Side-chain swaps in an antibody Fv against a Burkholderia nuclear transport factor 2 family protein

Target sequence: MVSSSDALYTRQVDTYLKALERGDVAAICALFTPDARIYSPFLGWMQPKPFFDKVDAASGQSRITPIDICVSTTGARRATGYFVYDWGLKDGSAVQFECVDVFEFDDSGLIERMVIVYDTHPVRSAVGDKYA

Starting Fv: VH: QVQLVQSGAEVKKPGASVKVSCKGSGYTFTNSYIHWVRQAPGQRLEWIGEIFVELRNPKYNQKFKGRVTLTVDISASTAYMELSSLRSEDTAVYYCARTDDEYWYPGMDIWGQGTLVTVSS VL: DVVMTQSPLSLPVTPGEPASISCRSSQSLNPLAISRRYNWYLQKPGQSPQLLIYGLSNRASGVPDRFSGSGSGTDFTLKISRVEAEDVGVYYCMQSFLFPITFGQGTKVEIK

The predicted pose of the binder on its target:
């Protein structure tokens, strides 16, 4: 039986990506539980509002192209969003990368945990190469 | 059955504003983007902007930013485009078009009939 | 802005013969995004544009299988395997990978 919860999780990921492209911090944060946490490879664990305020402050015009949304085969309340992120920065520079966000949901379909996964290689020139 | 119906033709003087309406029917209006695209006589299609209906969140072609405002009235299933400070080069047919958000369907699959806006001195 | 350049701009055809329209983008588009963000439209005389091909190569609902789209990098092609009289009009390529959304100049297909 196809889970109605899986359809909800897929919808939540879709809404997240659209709100992220628009820089709509309030709409993004409405998808998270009050105690939610986000892992960023660059910033570590953060709460949603501080995290997305930093993203918004650094961002110019961005484009997100969704590639796929996947649900858990294990029965977990989990989904992933796979997308191309054309991240325009306020200083006029731009970074393009593929990103996978892993979302874990509560019983109501709000996001309680998100892990951001991406290859840091395309981003290192903007933040310096620590191995040079 | 699924359709977008636009308001009628307009004749305006330079410096005026115009507001074109676009009413959707036969589908769930909030599950869509509404795009606005214009076509001057003999010219290519030119994208003005889009609005994501559910969030009421517009994106604009920078060429028109400051002169164009996109809005929606969800209860009336209607989108609006307002273009101000009109010039003769704004004479065009203005189309609304939707992108259906239900199934990652990225095309503008339904178009309004077009609204001729004529700007003459 | 991404500039979309079509060739030819005018294409007289004989019914029953194939036709091919090229479109070139001014920037290389991410190949993953092309499958979502590249379209062809047809504007028949006196009508609004209609979606013909979406996501590079997928035919829109009701579009005959004589229409096909392909491409990669900066080069994209619409083919009509056998032109019919009802296919006359102006064909536009479109990209929505980057804002603003941009269209090609149009290719006018007409019966000679």
């Amino acid at each position: 039986m196809v889970s109605s919860s899986d359809a909800l999780y897929t919808r939540q990921v879709d809404t997240y990506l659209k709100a992220l492209e628009r820089g709509d911090v309030a709409a993004i944060c409405a998808l998270f539980t009050p105690d939610a946490r986000i892992y960023s490879p660059f910033l570590g664990w953060m709460q949603p509002k501080p995290f997305f305020d930093k993203v918004d402050a650094a961002s110019g015009q961005s484009r997100i192209t969704p590639i796929d949304i996947c649900v858990s085969t294990t029965g977990a309340r989990r989904a992933t969003g796979y997308f191309v992120y054309d991240w325009g920065l306020k200083d006029g520079s731009a970074v393009q990368f593929e990103c996978v966000d892993v979302f874990e949901f509560d019983d109501s379909g709000l996001i309680e945990r998100m892990v951001i996964v991406y290859d840091t290689h395309p981003v290192r020139s903007a933040v310096g190469d620590k191995y040079a | 059955q699924v359709q977008l119906v636009q308001s009628g033709a307009e004749v305006k003087k330079p410096g005026a504003s115009v507001k074109v309406s676009c009413k959707g029917s036969g589908y769930t209006f909030t599950n869509s983007y509404i795009h606005w695209v214009r076509q001057a006589p003999g010219q290519r299609l030119e994208w003005i902007g889009e609005i994501f209906v559910e969030l009421r969140n517009p994106k604009y072609n920078q060429k028109f930013k400051g002169r164009v405002t996109l809005t929606v009235d969800i209860s009336a299933s209607t989108a609006y485009m307002e273009l101000s400070s009109l010039r003769s080069e704004d004479t065009a047919v203005y189309y609304c078009a939707r992108t259906d958000d239900e199934y990652w369907y990225p095309g503008m699959d339904i178009w309004g009939q077009g609204t001729l806006v004529t700007v003459s001195s | 802005d991404v500039v979309m350049t079509q060739s030819p701009l005018s294409l007289p055809v004989t019914p029953g013969e194939p036709a091919s329209i090229s479109c070139r983008s001014s920037q290389s588009l991410n190949p993953l995004a092309i499958s979502r963000r590249y379209n062809w439209y047809l504007q028949k005389p006196g009508q609004s544009p209609q979606l013909l091909i979406y996501g590079l190569s997928n035919r829109a609902s009701g579009v005959p299988d004589r229409f096909s789209g392909s491409g990669s990098g900066t080069d994209f092609t619409l083919k009509i395997s056998r032109v019919e009289a009802e296919d006359v009009g102006v064909y536009y390529c479109m990209q929505s990978f980057l804002f603003p959304i941009t269209f090609g100049q149009g290719t006018k297909v007409e019966i000679k």

The site on this protein spans a helical patch, including Asp14, Lys18 and Arg22, and strands carrying Gln61 to Ile69, Val84, Asp86 and Gln96 to Glu98. Target residues have no prefix, while H: and L: mark the binder's heavy and light chains, each numbered sequentially. Nothing here comes from experiment: structures and binding effects alike are computational predictions. Each round is compared with the incumbent, the best design so far.

Round 1. Problem: What follows from swapping L:Ala33 to Val in CDR-L1 and L:Phe97 to Tyr in CDR-L3? Solution: Predicted affinity is about the same, so the starting design stays. Valine keeps the contact with Thr65 and reaches Val84, while tyrosine turns a glancing contact with Gln96 into a hydrogen bond. Losses elsewhere, including L:Asn30 against Val84, may offset these gains.

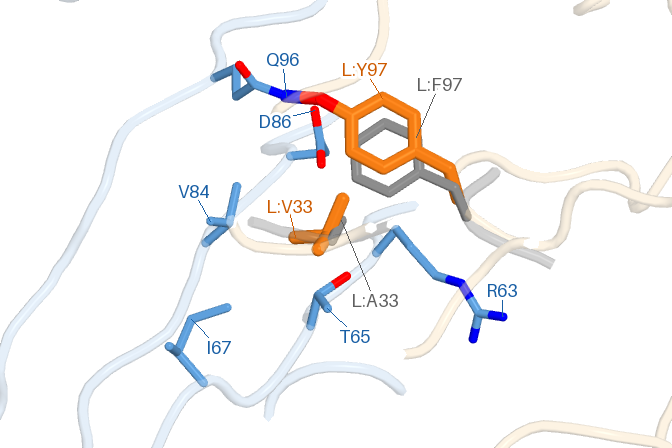
L:Ala33 to Val and L:Phe97 to Tyr near Thr65, Val84 and Gln96, with old side chains gray, new ones orange and target residues blue. Here and below, any dashes link polar atoms that lie close in one sampled model; the text counts only contacts that most of the models share.

Round 2. Problem: How does L:Ile101 to Arg, in CDR-L3, fare? Solution: The swap is predicted to be very harmful and is dropped. Isoleucine has no consistent target contact, and with arginine the complex cannot be modelled reliably. Repulsion from nearby Arg63 is a plausible cause.

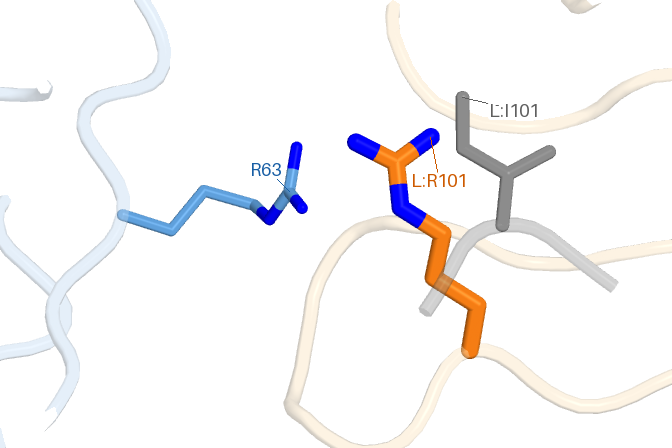
L:Ile101 to Arg, shown with Arg63.

Round 3. Problem: What about H:Lys59 to Leu in CDR-H2 with L:Ser96 to Tyr in CDR-L3? Solution: Predicted affinity is lower, and the incumbent stands. Leucine still rests against Arg22 and adds Gln61, while tyrosine preserves the backbone hydrogen bond to Arg63. These contacts do not explain the decline.

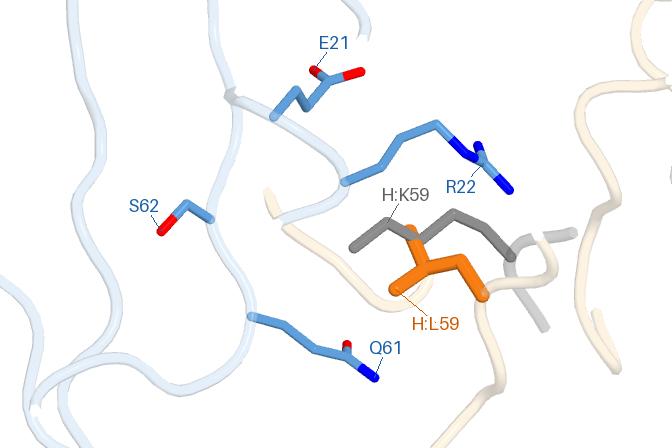
H:Lys59 to Leu beside Arg22 and Gln61.

Round 4. Problem: What happens when CDR-L1 takes L:Asn30 to Ile and L:Ala33 to Leu? Solution: The modelled interface deteriorates sharply, and neither swap is kept. In the incumbent, asparagine touches Val84 and hydrogen-bonds to Gln96, and alanine sits against Thr65. The variant finds no dependable placement, so a lost bond or crowding can only be suspected.

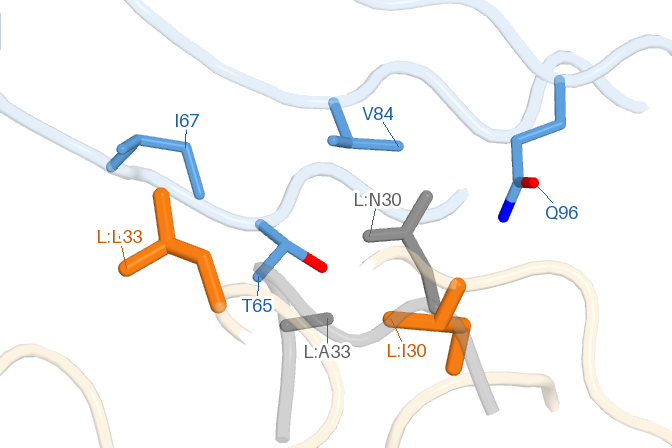
L:Asn30 to Ile and L:Ala33 to Leu, with Thr65, Val84 and Gln96.

Round 5. Problem: What comes of two charge-preserving swaps in CDR-H2, H:Glu50 to Asp and H:Lys59 to Arg? Solution: Predicted affinity is far lower, so both are discarded. Both original residues lie against Arg22, with glutamate forming a salt bridge. The shorter aspartate may not reach, or the bulkier arginine may intrude, but the variant's structure is too uncertain to tell.

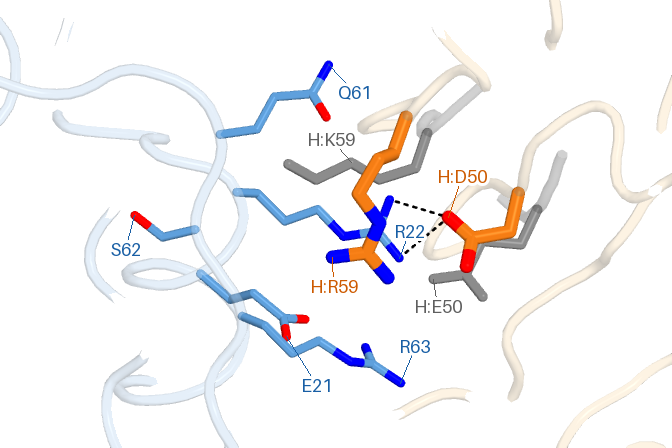
H:Glu50 to Asp and H:Lys59 to Arg near Glu21, Arg22 and Arg63.

Round 6. Problem: How do H:Trp104 to Tyr in CDR-H3 and L:Leu29 to Ser in CDR-L1 fare together? Solution: The modelled interface improves, making this the incumbent. Tyrosine covers Pro66 and Ile69 as tryptophan does. Where leucine has no lasting contact, serine's hydroxyl hydrogen-bonds to Asp86 and Gln96, and its loop neighbours gain contacts with Gln96 and Val84. That suggests a better-seated CDR-L1, though neither swap is tested alone.

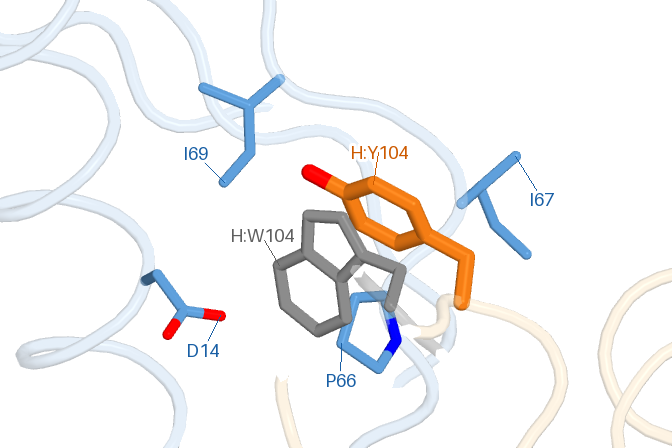
H:Trp104 to Tyr beside Pro66 and Ile69.

Round 7. Problem: What is the effect of H:Asn57 to Ser in CDR-H2 with H:Asp101 to Asn in CDR-H3? Solution: The pair is predicted to be helpful and is carried forward. Serine maintains the contact with Arg22. H:Asp101 forms salt bridges with Arg11 and Lys18 but sits near the negative Asp14, whereas the neutral asparagine hydrogen-bonds to Asp14 and Lys18. Relieving that repulsion may outweigh the lost bridges, although serine could also contribute.

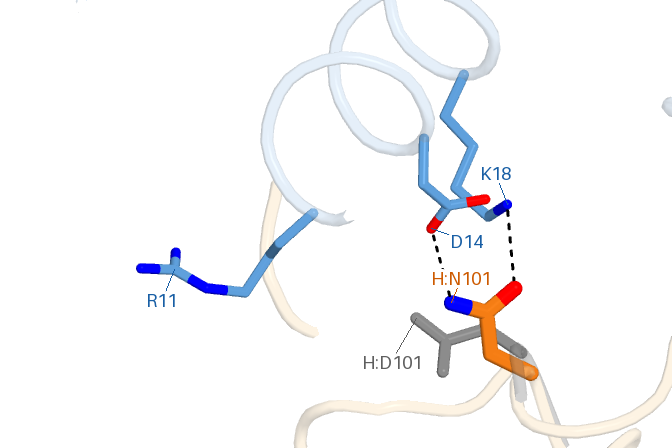
H:Asp101 to Asn among Arg11, Asp14 and Lys18.

Round 8. Problem: Where do H:Phe52 to Gln in CDR-H2 and L:Arg37 to Trp in CDR-L1 lead? Solution: Predicted affinity is much lower, and the incumbent remains. Glutamine retains Lys18 but loses Arg22. Tryptophan touches only Arg63, giving up arginine's hydrogen bonds to Thr65 and the Ile64 backbone. The binder also shifts, suggesting that one or both original residues help position it.

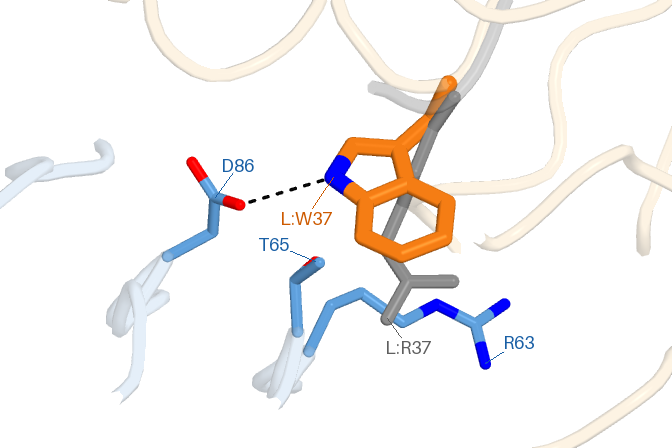
L:Arg37 to Trp with Arg63, Thr65 and Asp86, the old binder superimposed on the new pose.

Round 9. Problem: What if CDR-H2 receives H:Phe52 to Asp and H:Leu55 to Tyr? Solution: The combination is predicted to be harmful and is set aside. The phenyl ring lies against Lys18 and Arg22, while aspartate holds neither. Tyrosine meets Arg22 in place of leucine's Lys18 and Ala19, and H:Glu50 loses its salt bridge to Arg22. The long stems of these basic target residues may prefer nonpolar cover here.

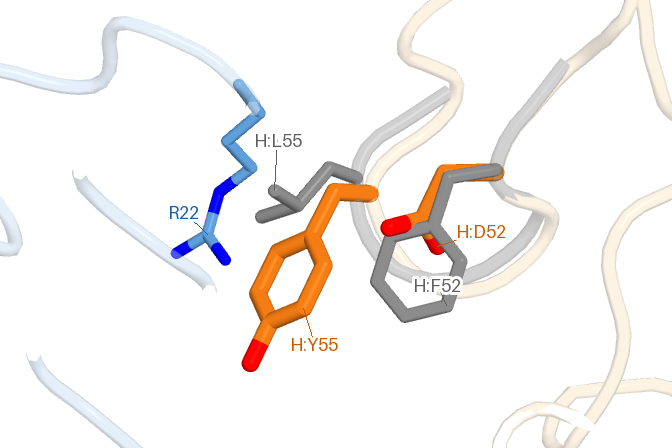
H:Phe52 to Asp and H:Leu55 to Tyr near Arg22, the old binder overlaid on the new pose.

Round 10. Problem: How does CDR-L3 respond to L:Ser96 to Asp and L:Leu98 to Asp? Solution: The modelled interface deteriorates, leaving the incumbent in place. L:Asp96 keeps the backbone hydrogen bond to Arg63 and adds a salt bridge, but L:Asp98 loses leucine's contact with Asp86. An acid is probably a poor neighbour for that acidic residue, which may outweigh the new bridge.

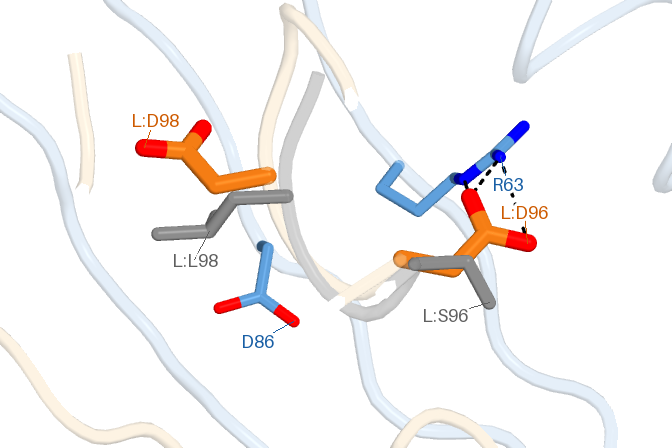
L:Ser96 to Asp and L:Leu98 to Asp, with Arg63 and Asp86.

Round 11. Problem: What results from L:Arg36 to Ser and L:Arg37 to Ser in CDR-L1? Solution: Predicted affinity is far lower, so the arginines stay. They lie against Thr65 and between them hydrogen-bond to the backbone of Ile64, Pro66 and Ile67. Serines are probably too short to do this, and the variant yields no trustworthy complex.

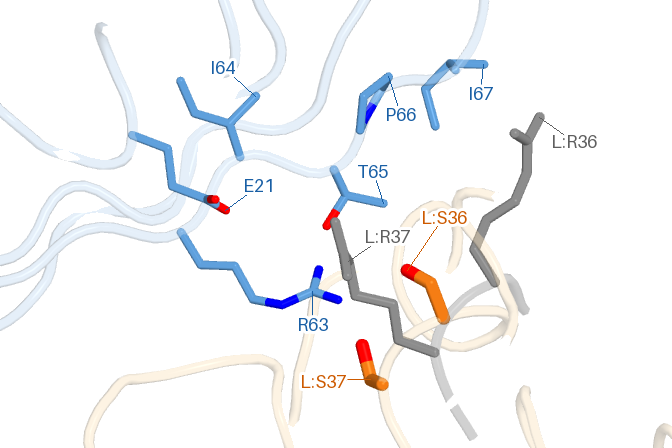
L:Arg36 to Ser and L:Arg37 to Ser alongside Arg63 through Ile67.

Round 12. Problem: What does L:Ile101 to Glu do in CDR-L3? Solution: Predicted affinity is higher, and the variant becomes the incumbent. A position without a regular partner now forms a salt bridge with Arg63, while some contacts elsewhere rearrange. Set beside the arginine of round 2, this single swap points to charge complementarity.

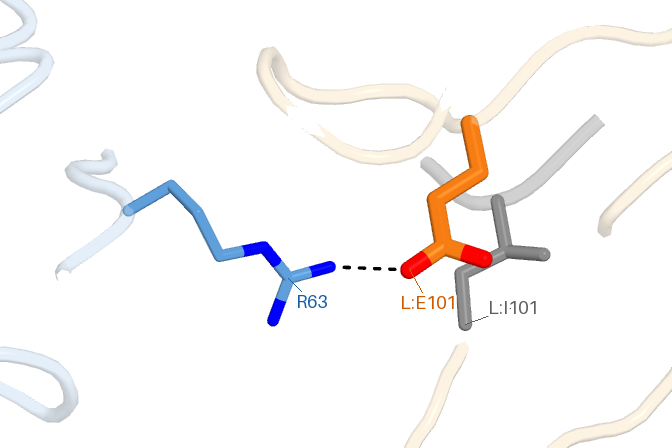
L:Ile101 to Glu, shown with Arg63.

Round 13. Problem: What about H:Asn101 to Ser in CDR-H3 with L:Asn30 to Phe in CDR-L1? Solution: The modelled interface improves, and both swaps are kept. Phenylalanine gives up a hydrogen bond to Glu98 but spreads over Val84, Gln96, Phe97 and Glu98. Serine holds Lys18 through a backbone hydrogen bond, and neighbouring H:Glu102 gains salt bridges to Arg11 and Lys18, despite approaching Asp14. Either the broader packing or the new bridges could be responsible.

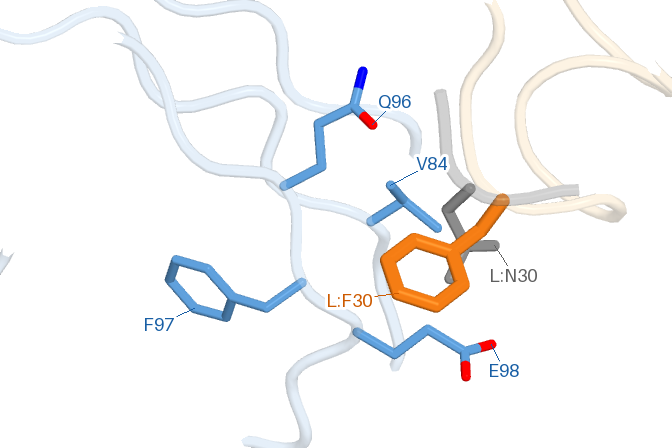
L:Asn30 to Phe with Val84, Gln96, Phe97 and Glu98.

Round 14. Problem: What follows from H:Ser57 to Asp in CDR-H2 and H:Tyr104 to His in CDR-H3? Solution: The pair is predicted to be very harmful and is not adopted. Serine hydrogen-bonds to Arg22, which aspartate only grazes despite its opposite charge. Histidine loses tyrosine's hydrogen bond to Asp14 and scarcely reaches Pro66. The binder shifts and H:Glu50 loses its bridge to Arg22, suggesting wider disruption along the helical patch.

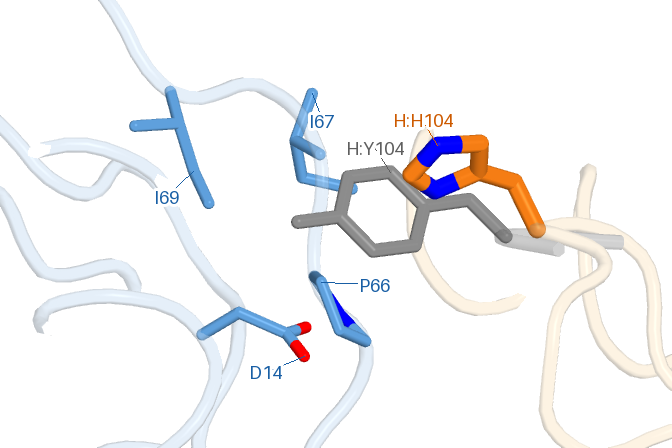
H:Tyr104 to His near Asp14, Pro66 and Ile69.

Round 15. Problem: How do L:Ser29 to Val in CDR-L1 and L:Glu101 to Tyr in CDR-L3 fare? Solution: Predicted affinity is much lower, and the incumbent holds. Valine lacks the hydroxyl that bonds to Asp86, and tyrosine lacks the charge that pairs with Arg63. Either loss could matter, but no reliable structure emerges to show which.

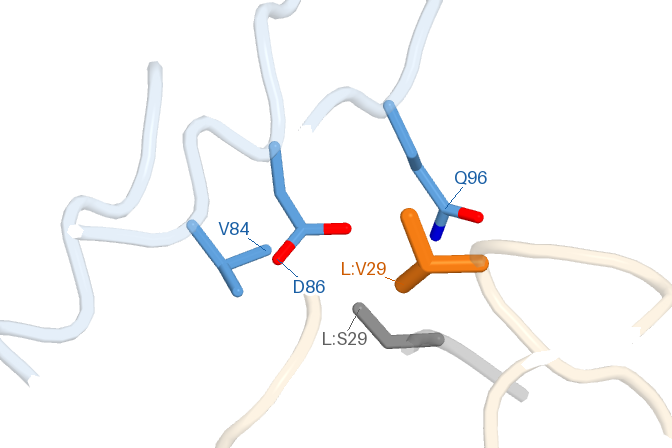
L:Ser29 to Val with Val84, Asp86 and Gln96, the variant superimposed on the earlier design's pose.

The best design overall is the one from round 13, with a confidently modelled interface and far higher predicted affinity than the start. It carries H:Ser57, H:Ser101, H:Tyr104, L:Ser29, L:Phe30 and L:Glu101.

Its sequence: VH: QVQLVQSGAEVKKPGASVKVSCKGSGYTFTNSYIHWVRQAPGQRLEWIGEIFVELRSPKYNQKFKGRVTLTVDISASTAYMELSSLRSEDTAVYYCARTDSEYYYPGMDIWGQGTLVTVSS VL: DVVMTQSPLSLPVTPGEPASISCRSSQSSFPLAISRRYNWYLQKPGQSPQLLIYGLSNRASGVPDRFSGSGSGTDFTLKISRVEAEDVGVYYCMQSFLFPETFGQGTKVEIK

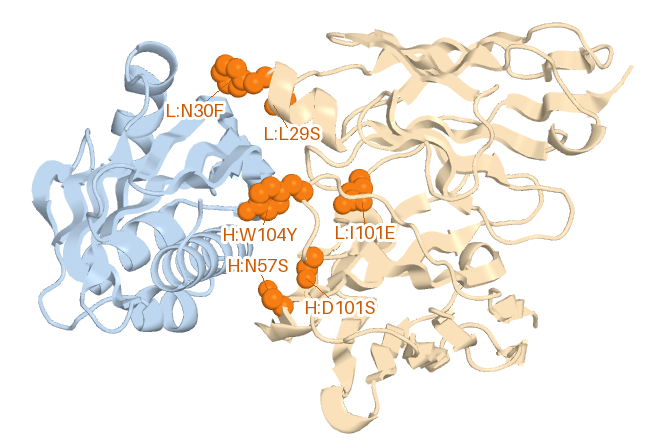
The whole final complex, with the target pale blue, the binder pale orange and side chains that differ from the start as orange spheres.

What does this target want from a binder? Along the strands, the predictions favor an acid at L:101 facing Arg63, the only preference isolated by single swaps. Paired swaps also suggest long hydrogen-bond donors, L:Arg36 and L:Arg37, for the backbone from Ile64 to Ile67. Around Val84 and Asp86, they point to a small hydroxyl at L:29, an aromatic ring at L:30 and leucine at L:98.

On the helical patch, the predictions favor H:Glu50 paired with Arg22, nonpolar cover from H:Phe52 and H:Leu55, and small neutral polar residues at H:57 and H:101, with H:Tyr104 spanning Asp14 and Pro66. They argue against a positive charge at L:101, shortening both L:Arg36 and L:Arg37, or combining L:Ile30 with L:Leu33. They also discourage adding acids merely because a basic residue is near: every variant introducing aspartate, at H:50, H:52, H:57 or L:96 with L:98, has lower predicted affinity, although each carries two swaps.